# Mutating a helical minibinder against an integrating conjugative element protein

The target was an integrating conjugative element protein from Thioalkalivibrio denitrificans.

Target sequence: MAPLLGDGWRPQDEAPAGRPGGPAGDMDIFPIRTPQMRPGHLGASQPAAEVAARLRGLSRPFCLIGSDELSLRWLAGNRSDLLEMGAICMLVEAETVNDLSTVLQHARGIPMTPASASDLAEHLSLSVYPVLITRDGFRQ

Starting binder: DLEEILKKKKKEQKKYLKYLTKKFKKLFKKLKKAEKKGDEEEAEKAFKELNQVLDNFEASASFLKGFERLFQ

This is the structural model for those sequences.
Amino acid sequence: MAPLLGDGWRPQDEAPAGRPGGPAGDMDIFPIRTPQMRPGHLGASQPAAEVAARLRGLSRPFCLIGSDELSLRWLAGNRSDLLEMGAICMLVEAETVNDLSTVLQHARGIPMTPASASDLAEHLSLSVYPVLITRDGFRQ
Amino acid sequence: DLEEILKKKKKEQKKYLKYLTKKFKKLFKKLKKAEKKGDEEEAEKAFKELNQVLDNFEASASFLKGFERLFQ
Repeated sequence: MAPLLGDGWRPQDEAPAGRPGGPAGDMDIFPIRTPQMRPGHLGASQPAAEVAARLRGLSRPFCLIGSDELSLRWLAGNRSDLLEMGAICMLVEAETVNDLSTVLQHARGIPMTPASASDLAEHLSLSVYPVLITRDGFRQ
Repeated sequence: DLEEILKKKKKEQKKYLKYLTKKFKKLFKKLKKAEKKGDEEEAEKAFKELNQVLDNFEASASFLKGFERLFQ
């Protein structure tokens, strides 16, 4: 009857950081890099009219985040809102699978996928994360 | 250009989905083992991690659909 959960088993926590491939060995998607973007504050940035029109096609809000401290604090502070709106998040900067694990600890329950956002960053004219992308524009 | 970008993005996500499949199998074995032992705490932990993996499968699919729409 009760769902039985506890702390995640983490044998990889003892693995040296210098090992190629990390715990999966054959997972070659890391590192994830998005050179156009960096951690920072969104400020007053708004999408241009062409970008805003494209955003109207979104069915779900999605966020772009890194594995940096700003992104982790943002996730922790916004977790409830992100869950409530049905958002998904894209991890756009991460060195290893351990970075993904760390991010997931701060964003438990939020659907998450690691991927470079270089194409998106250019297409949407975005340069900072964390950022929430909605039908109505960009928010932080 | 769009078709090439989407093909590349799908290929990258396929690699991530293979990782998720491996992780799901490991966690399922952990859950079954913990339930057999009556270790309620470890079973609950494995179950929450399994649900996260399922959510992450959904995230990959949903993101590819959204990505395609943004680039049309």

All structures and outcomes here were computed, with each verdict resting on how a predicted interface scored and none on a laboratory measurement.

## p.Lys45Glu + p.Gln52Asp

This mutant scored below the starting binder, which remained the baseline. In binder helix 2, Gln52 had rested against target Leu104 and hydrogen-bonded to the backbone of target Gly109 and Ile110. Aspartate, probably too short to do the same, only grazed target Arg108. Glu45 lost the lysine's contacts with target Leu5 and Gly6, and the binder shifted.

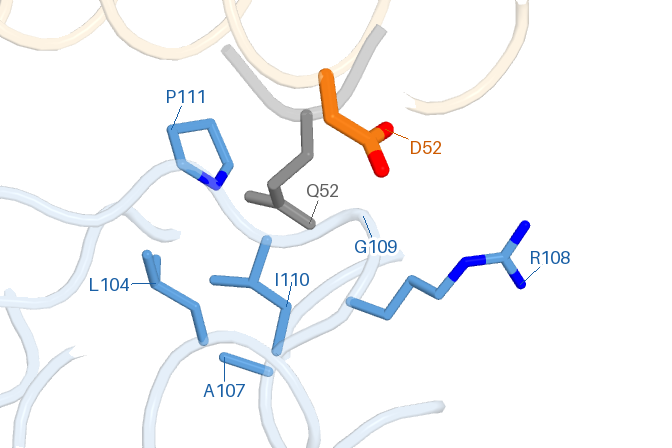
The p.Gln52Asp site, with the old side chain in gray, the new in orange, and target residues including Leu104, Gly109 and Ile110 in blue. Here and below, any dashes link polar atoms that lie close in one sampled model; the text goes by what most predictions agree on, which may be fewer bonds.

## p.Lys9Phe + p.Lys45Ser

The pair scored far above the baseline and replaced it. In helix 1, Lys9 had formed a salt bridge with target Asp119 and a hydrogen bond to the backbone of target Ser116, whereas Phe9 lay against target Ala115. As the pose shifted, binder Lys8 and Glu12 took over those polar partners, so the design may have gained nonpolar packing at little cost. Ser45, like Glu45, made no lasting contact, suggesting that the lysine there was dispensable.

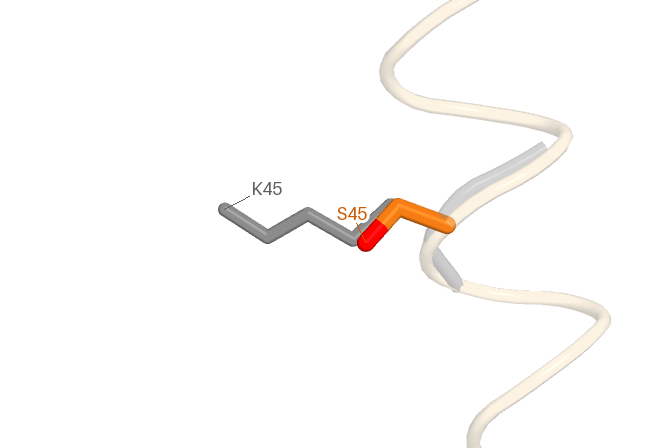
The p.Lys45Ser site, with the old binder overlaid on the new pose and no target residue near enough to draw.

## p.Ile5Val + p.Glu12Thr

These helix 1 mutations scored above the baseline and were carried forward. Val5 kept the isoleucine's contact with target Asp119. Thr12 left the glutamate's partners, target Ala115 and Ser116, for target Ile29, a nonpolar neighbor that plausibly suited a small, uncharged side chain. Binder Phe9 also reached target Thr113.

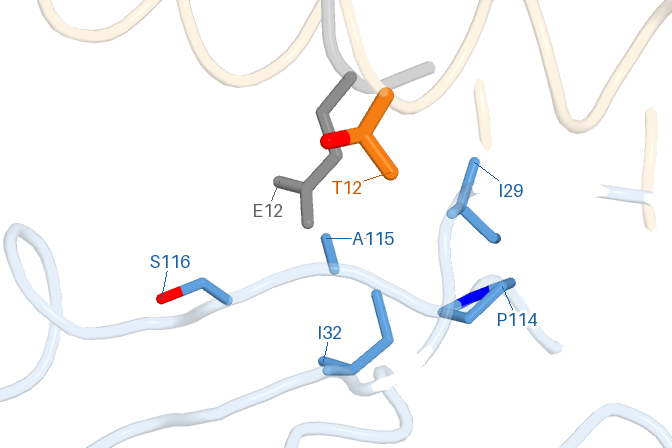
The p.Glu12Thr site among target Ile29, Ala115 and Ser116.

## p.Lys8Arg + p.Phe9Tyr + p.Lys26Glu + p.Ala61Glu

Scoring above the baseline, this mutant became the new one. Arg8 preserved the salt bridge to target Asp119. Tyr9 stayed on target Ala115 but lacked the phenylalanine's contacts with target Met90 and Thr113. Binder positions 26 and 61 had no stable partner before or after, and the contacts did not explain the gain.

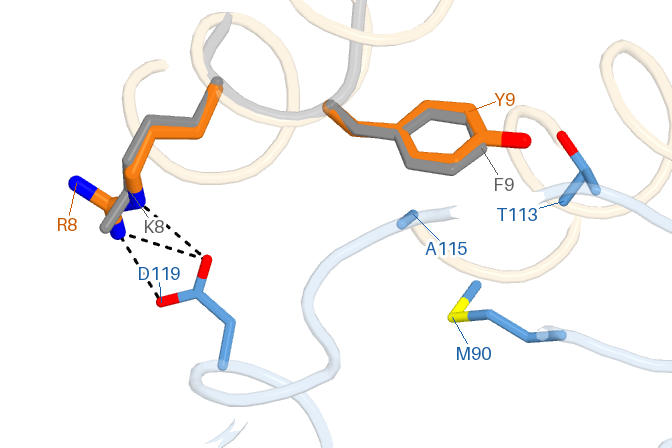
The p.Phe9Tyr + p.Lys8Arg sites near target Met90, Thr113, Ala115 and Asp119, with the old binder overlaid on the new pose.

## p.Lys22Arg + p.Leu54Trp + p.Phe57Ile + p.Phe71Glu

This combination scored far below the baseline. Phe71, at the end of helix 2, had sat against target Asp119, Leu120 and His123. Glutamate held none of them, perhaps because it put a negative charge where a ring had met an acidic and partly nonpolar surface. Arg22 lost the lysine's hydrogen bond to the backbone of target Ala24. Binder positions 54 and 57, previously without regular partners, only brushed target Pro11 in the shifted pose.

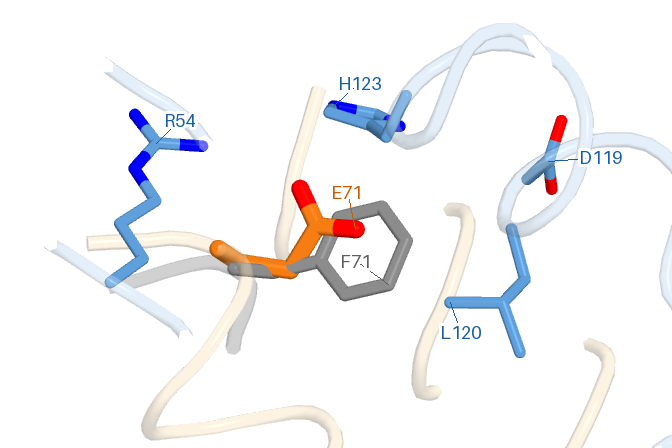
The p.Phe71Glu site with target Arg54, Asp119, Leu120 and His123.

## p.Arg69Phe + p.Phe71Tyr

The mutant scored about level with the baseline and was not adopted. Phe69 exchanged the arginine's hydrogen bond to the backbone of target Gly57 for packing against target Arg54, Gly57 and Leu58. Tyr71 kept target His123, lost target Leu120 and hydrogen-bonded to the backbone of target Asp119. Meanwhile binder Leu70 came off target Leu55 and Leu58, so gains and losses may have canceled.

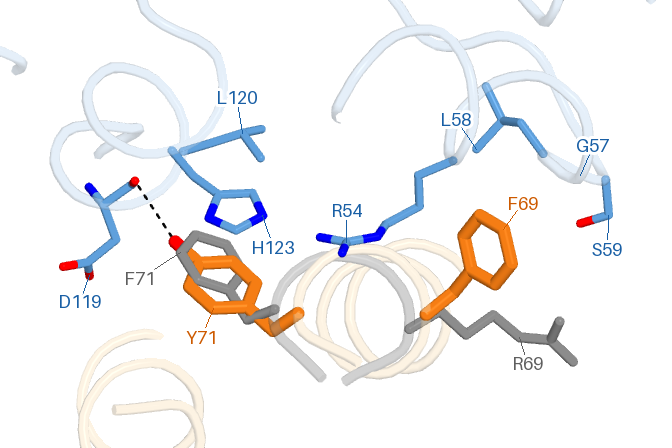
The p.Phe71Tyr + p.Arg69Phe sites beside target Arg54, Gly57, Leu58, Asp119 and His123.

## p.Phe57Leu + p.Ala59Leu

Together these scored far below the baseline. Binder position 57 had no persistent contact either way. Ala59 had fitted against target Pro111 and Met112, but leucine retained only the proline. The binder moved, and its Gln52 lost both hydrogen bonds to the target backbone. The larger side chain probably wedged this part of helix 2 out of place.

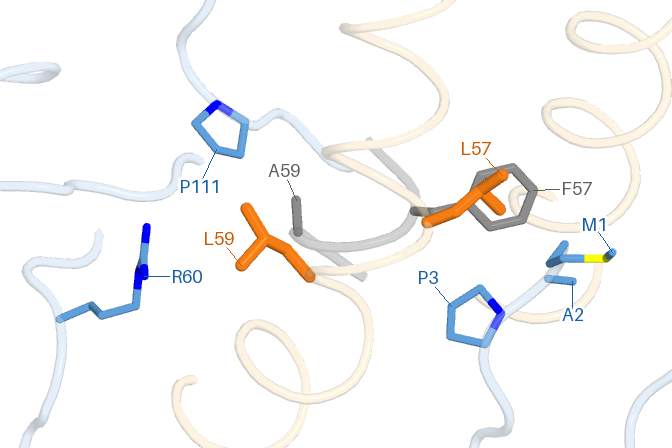
The p.Ala59Leu + p.Phe57Leu sites with target residues including Arg60 and Pro111, and the old binder overlaid on the new pose.

## p.Val5Ile + p.Thr12Glu + p.Lys48Glu + p.Phe71Leu

This mutant scored below the baseline and adopted a different pose. The restored Ile5 touched target Leu120 and His123 as well as Asp119, while Leu71 left that same patch for target Gly57. Glu12 lost the threonine's contact with target Ile29, and binder position 48 remained unengaged. With so much rearranged, no single mutation could be blamed.

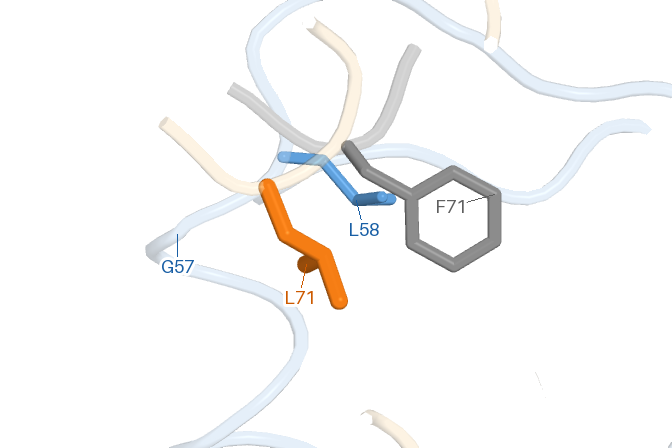
The p.Phe71Leu site near target Gly57 and Leu58, with the old binder overlaid on the new pose.

## p.Asp55Ser + p.Phe71Val

The pair scored roughly even with the baseline, which was kept. Ser55 touched target Pro111 as aspartate had, suggesting that this contact needed no charge. Of the phenylalanine's partners, Val71 retained only target His123, but binder Leu70 picked up target Leu120 and Leu124. That repacking may have made up for the missing ring.

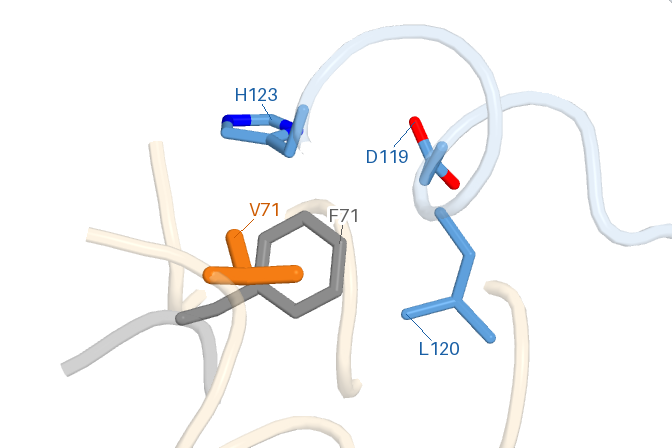
The p.Phe71Val site with target Asp119, Leu120 and His123.

## p.Lys22Tyr + p.Glu58Asp + p.Phe67Ala + p.Leu70Val

This set scored far below the baseline. Ala67 lost the phenylalanine's contacts with target Met90 and Leu120. Val70 held on to target His123 but gave up the leucine's packing against target Arg54, Leu55, Leu58 and Phe62. Asp58 preserved the salt bridge to target Arg60, and Tyr22 traded target Ala24 for target Pro16 and Arg19. Reduced hydrophobic coverage seemed the likeliest cause, although no mutation was tested alone.

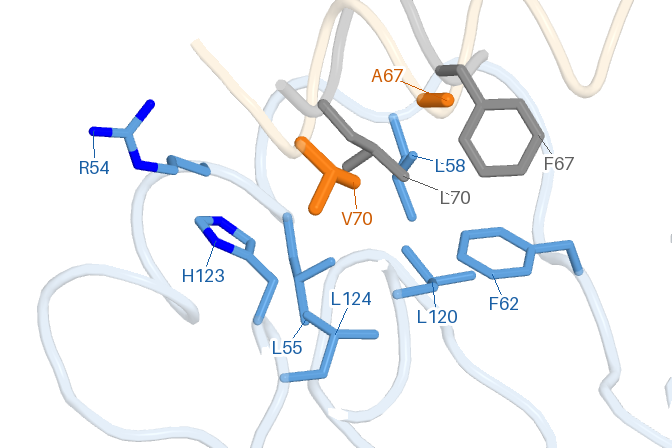
The p.Leu70Val + p.Phe67Ala sites among target Leu55, Leu58, Phe62, Leu120 and His123.

## p.Arg8Ile + p.Tyr16Gln + p.Ser60Tyr + p.Ser62Ala

The mutant scored far below the baseline and could not be placed reliably, leaving its contacts unknown. Previously, binder Tyr16 had lain against target Met27, Thr113 and Pro114 and hydrogen-bonded to the backbone of target Met112. Binder Arg8 and Ser62 had made polar contacts with target Asp119 and Arg60, respectively, while binder Ser60 had skimmed target Thr113. Lost interactions or added bulk at position 60 could have contributed.

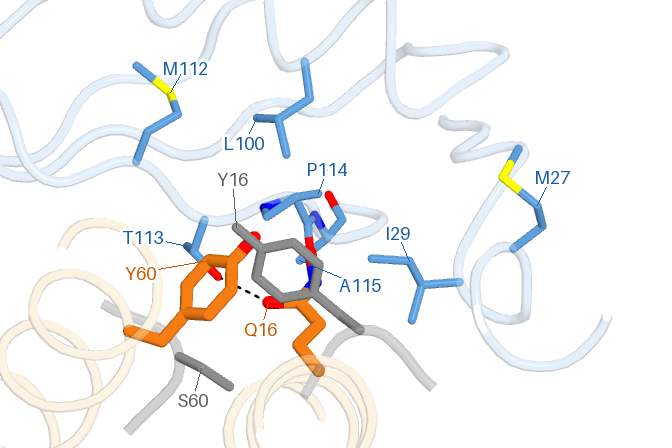
The p.Tyr16Gln + p.Ser60Tyr sites with target Met27, Met112, Thr113 and Pro114.

## p.Arg8Asp + p.Phe63His

These mutations scored far below the baseline. Asp8 replaced the salt bridge with a like charge beside target Asp119. His63 kept the phenylalanine's neighbors, target Phe62, Ile88, Cys89, Met90 and Thr113, and even added a hydrogen bond to the cysteine's backbone. The pose nevertheless shifted. Charge repulsion and the cost of placing a polar ring in a largely hydrophobic site were both plausible explanations.

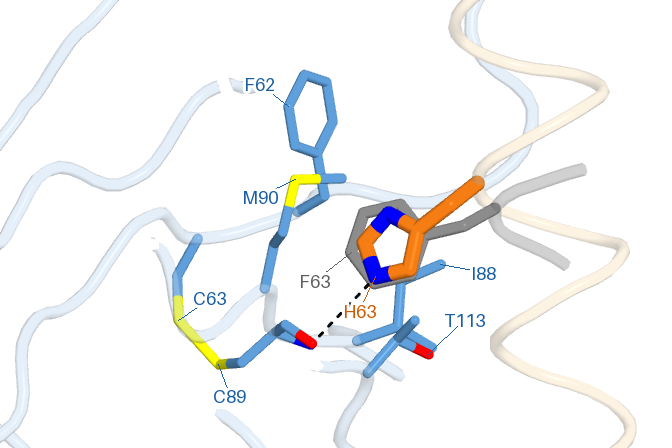
The p.Phe63His site among target Phe62, Ile88, Cys89, Met90 and Thr113.

## p.Tyr16His + p.Arg69Ala

This pair scored far below the baseline, in a different pose. His16 lost the tyrosine's hydrogen bond to the backbone of target Met112 and made only glancing contact with target Ile29, Thr113 and Pro114. Ala69 bonded through its backbone to target Ser59, replacing the arginine's bond to target Gly57. Along with the glutamine mutant, this suggested that position 16 relied on tyrosine's size and reach.

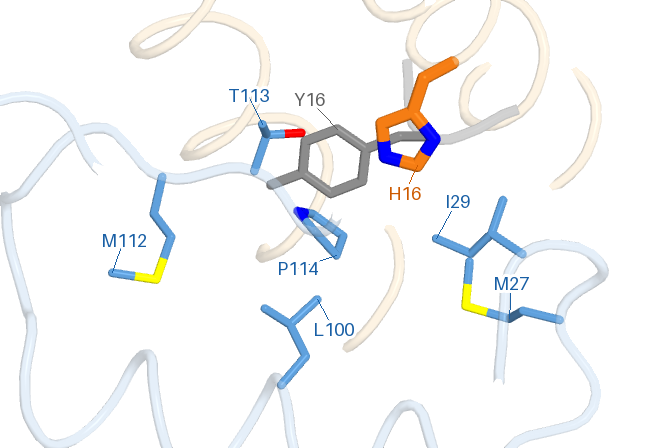
The p.Tyr16His site beside target Met27, Ile29, Met112, Thr113 and Pro114.

## p.Leu17Glu + p.Ala59Phe

The mutant scored far below the baseline. Neither residue at binder position 17 engaged the target consistently. Phe59, like leucine earlier, kept target Pro111 but lost target Met112. The pose shifted, separating binder Gln52 from target Leu104 and binder Asp55 from target Pro111. This again pointed to a gap too narrow for a bulky residue.

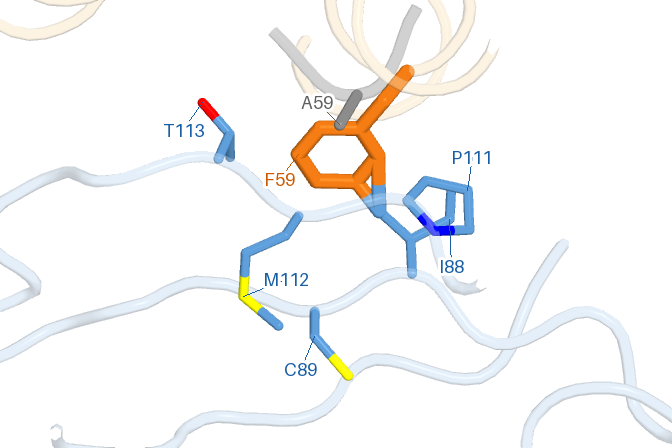
The p.Ala59Phe site near target Ile88, Pro111 and Met112.

## p.Phe28Lys + p.Phe71Glu

Here the design scored below the baseline. Lys28 lost the ring's contact with target Leu4, and Glu71 again let go of target Asp119, Leu120 and His123. As the binder shifted, its Leu70 left target Leu55, Leu58 and Phe62. Both mutations swapped a packing ring for a charge, so either could have been responsible.

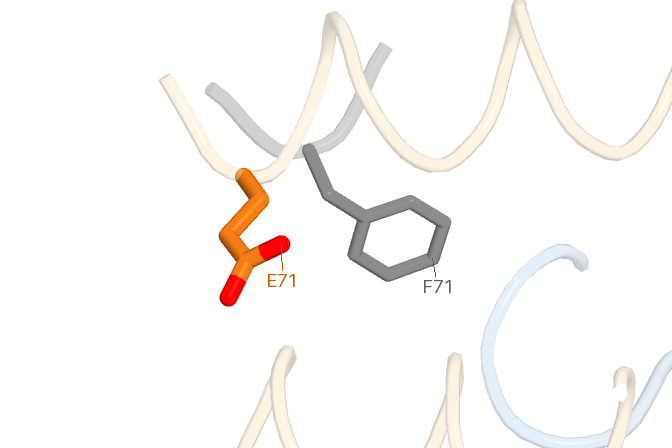
The p.Phe71Glu site, with the old binder overlaid on the new pose and no target residue within drawing range.

## p.Arg8Trp + p.Phe28Trp

The double tryptophan mutant scored below the baseline. Neither new ring found a lasting partner, so the binder lost its salt bridge to target Asp119 and position 28's packing against target Leu4. New contacts elsewhere, including binder Phe24 with target Pro11 and binder Leu54 with target Trp9, apparently did not compensate.

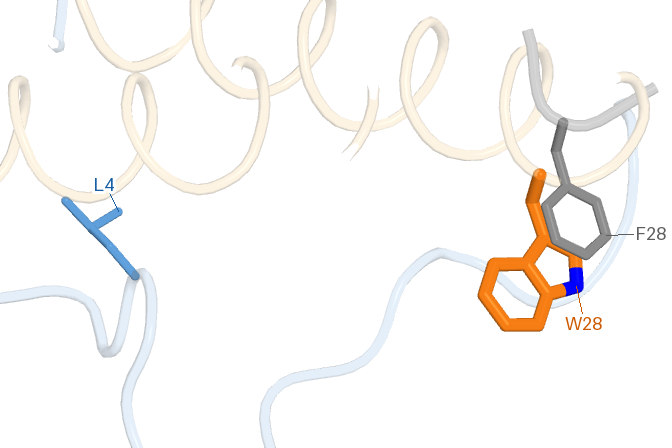
The p.Phe28Trp site next to target Leu4.

## The best design and what the predictions favored

The best design came from the fourth mutant and scored far above the start, with a confidently predicted interface. It carried p.Ile5Val + p.Lys8Arg + p.Lys9Tyr + p.Glu12Thr + p.Lys26Glu + p.Lys45Ser + p.Ala61Glu.

Final binder: DLEEVLKRYKKTQKKYLKYLTKKFKELFKKLKKAEKKGDEEEAESAFKELNQVLDNFEASESFLKGFERLFQ

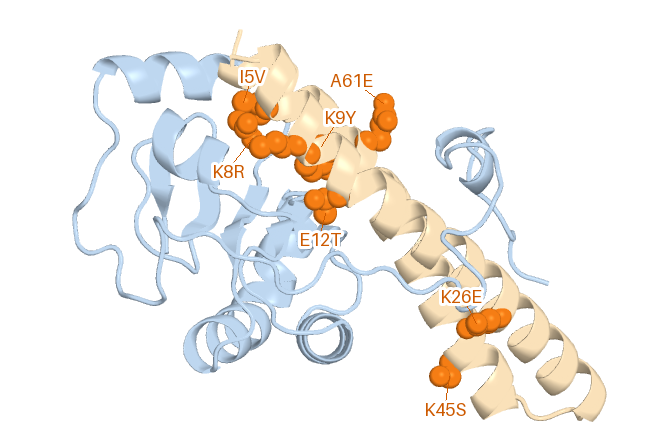
The whole final complex, with the target in pale blue, the binder in pale orange and side chains that differ from the start as orange spheres.

Because mutations always came in groups, preferences at single positions remained inferences. On helix 1, the predictions favored a positive residue at 8 facing target Asp119, an aromatic at 9 over target Ala115, threonine at 12 against target Ile29, and tyrosine at 16 reaching the backbone of target Met112.

On helix 2, they favored Gln52 for bonding to the backbone of target Gly109 and Ile110, and a small Ala59 against target Pro111 and Met112. The binder's large hydrophobic Phe63, Phe67 and Leu70 covered the surface around target Leu58, Phe62, Met90 and Leu120. Position 71 accommodated phenylalanine, tyrosine or valine beside target His123, although the mutant containing leucine scored lower.

The changes to avoid, by these predictions, were acidic residues at binder positions 8 and 71, bulk at 59, a polar ring at 63, and smaller side chains at 16, 67 and 70.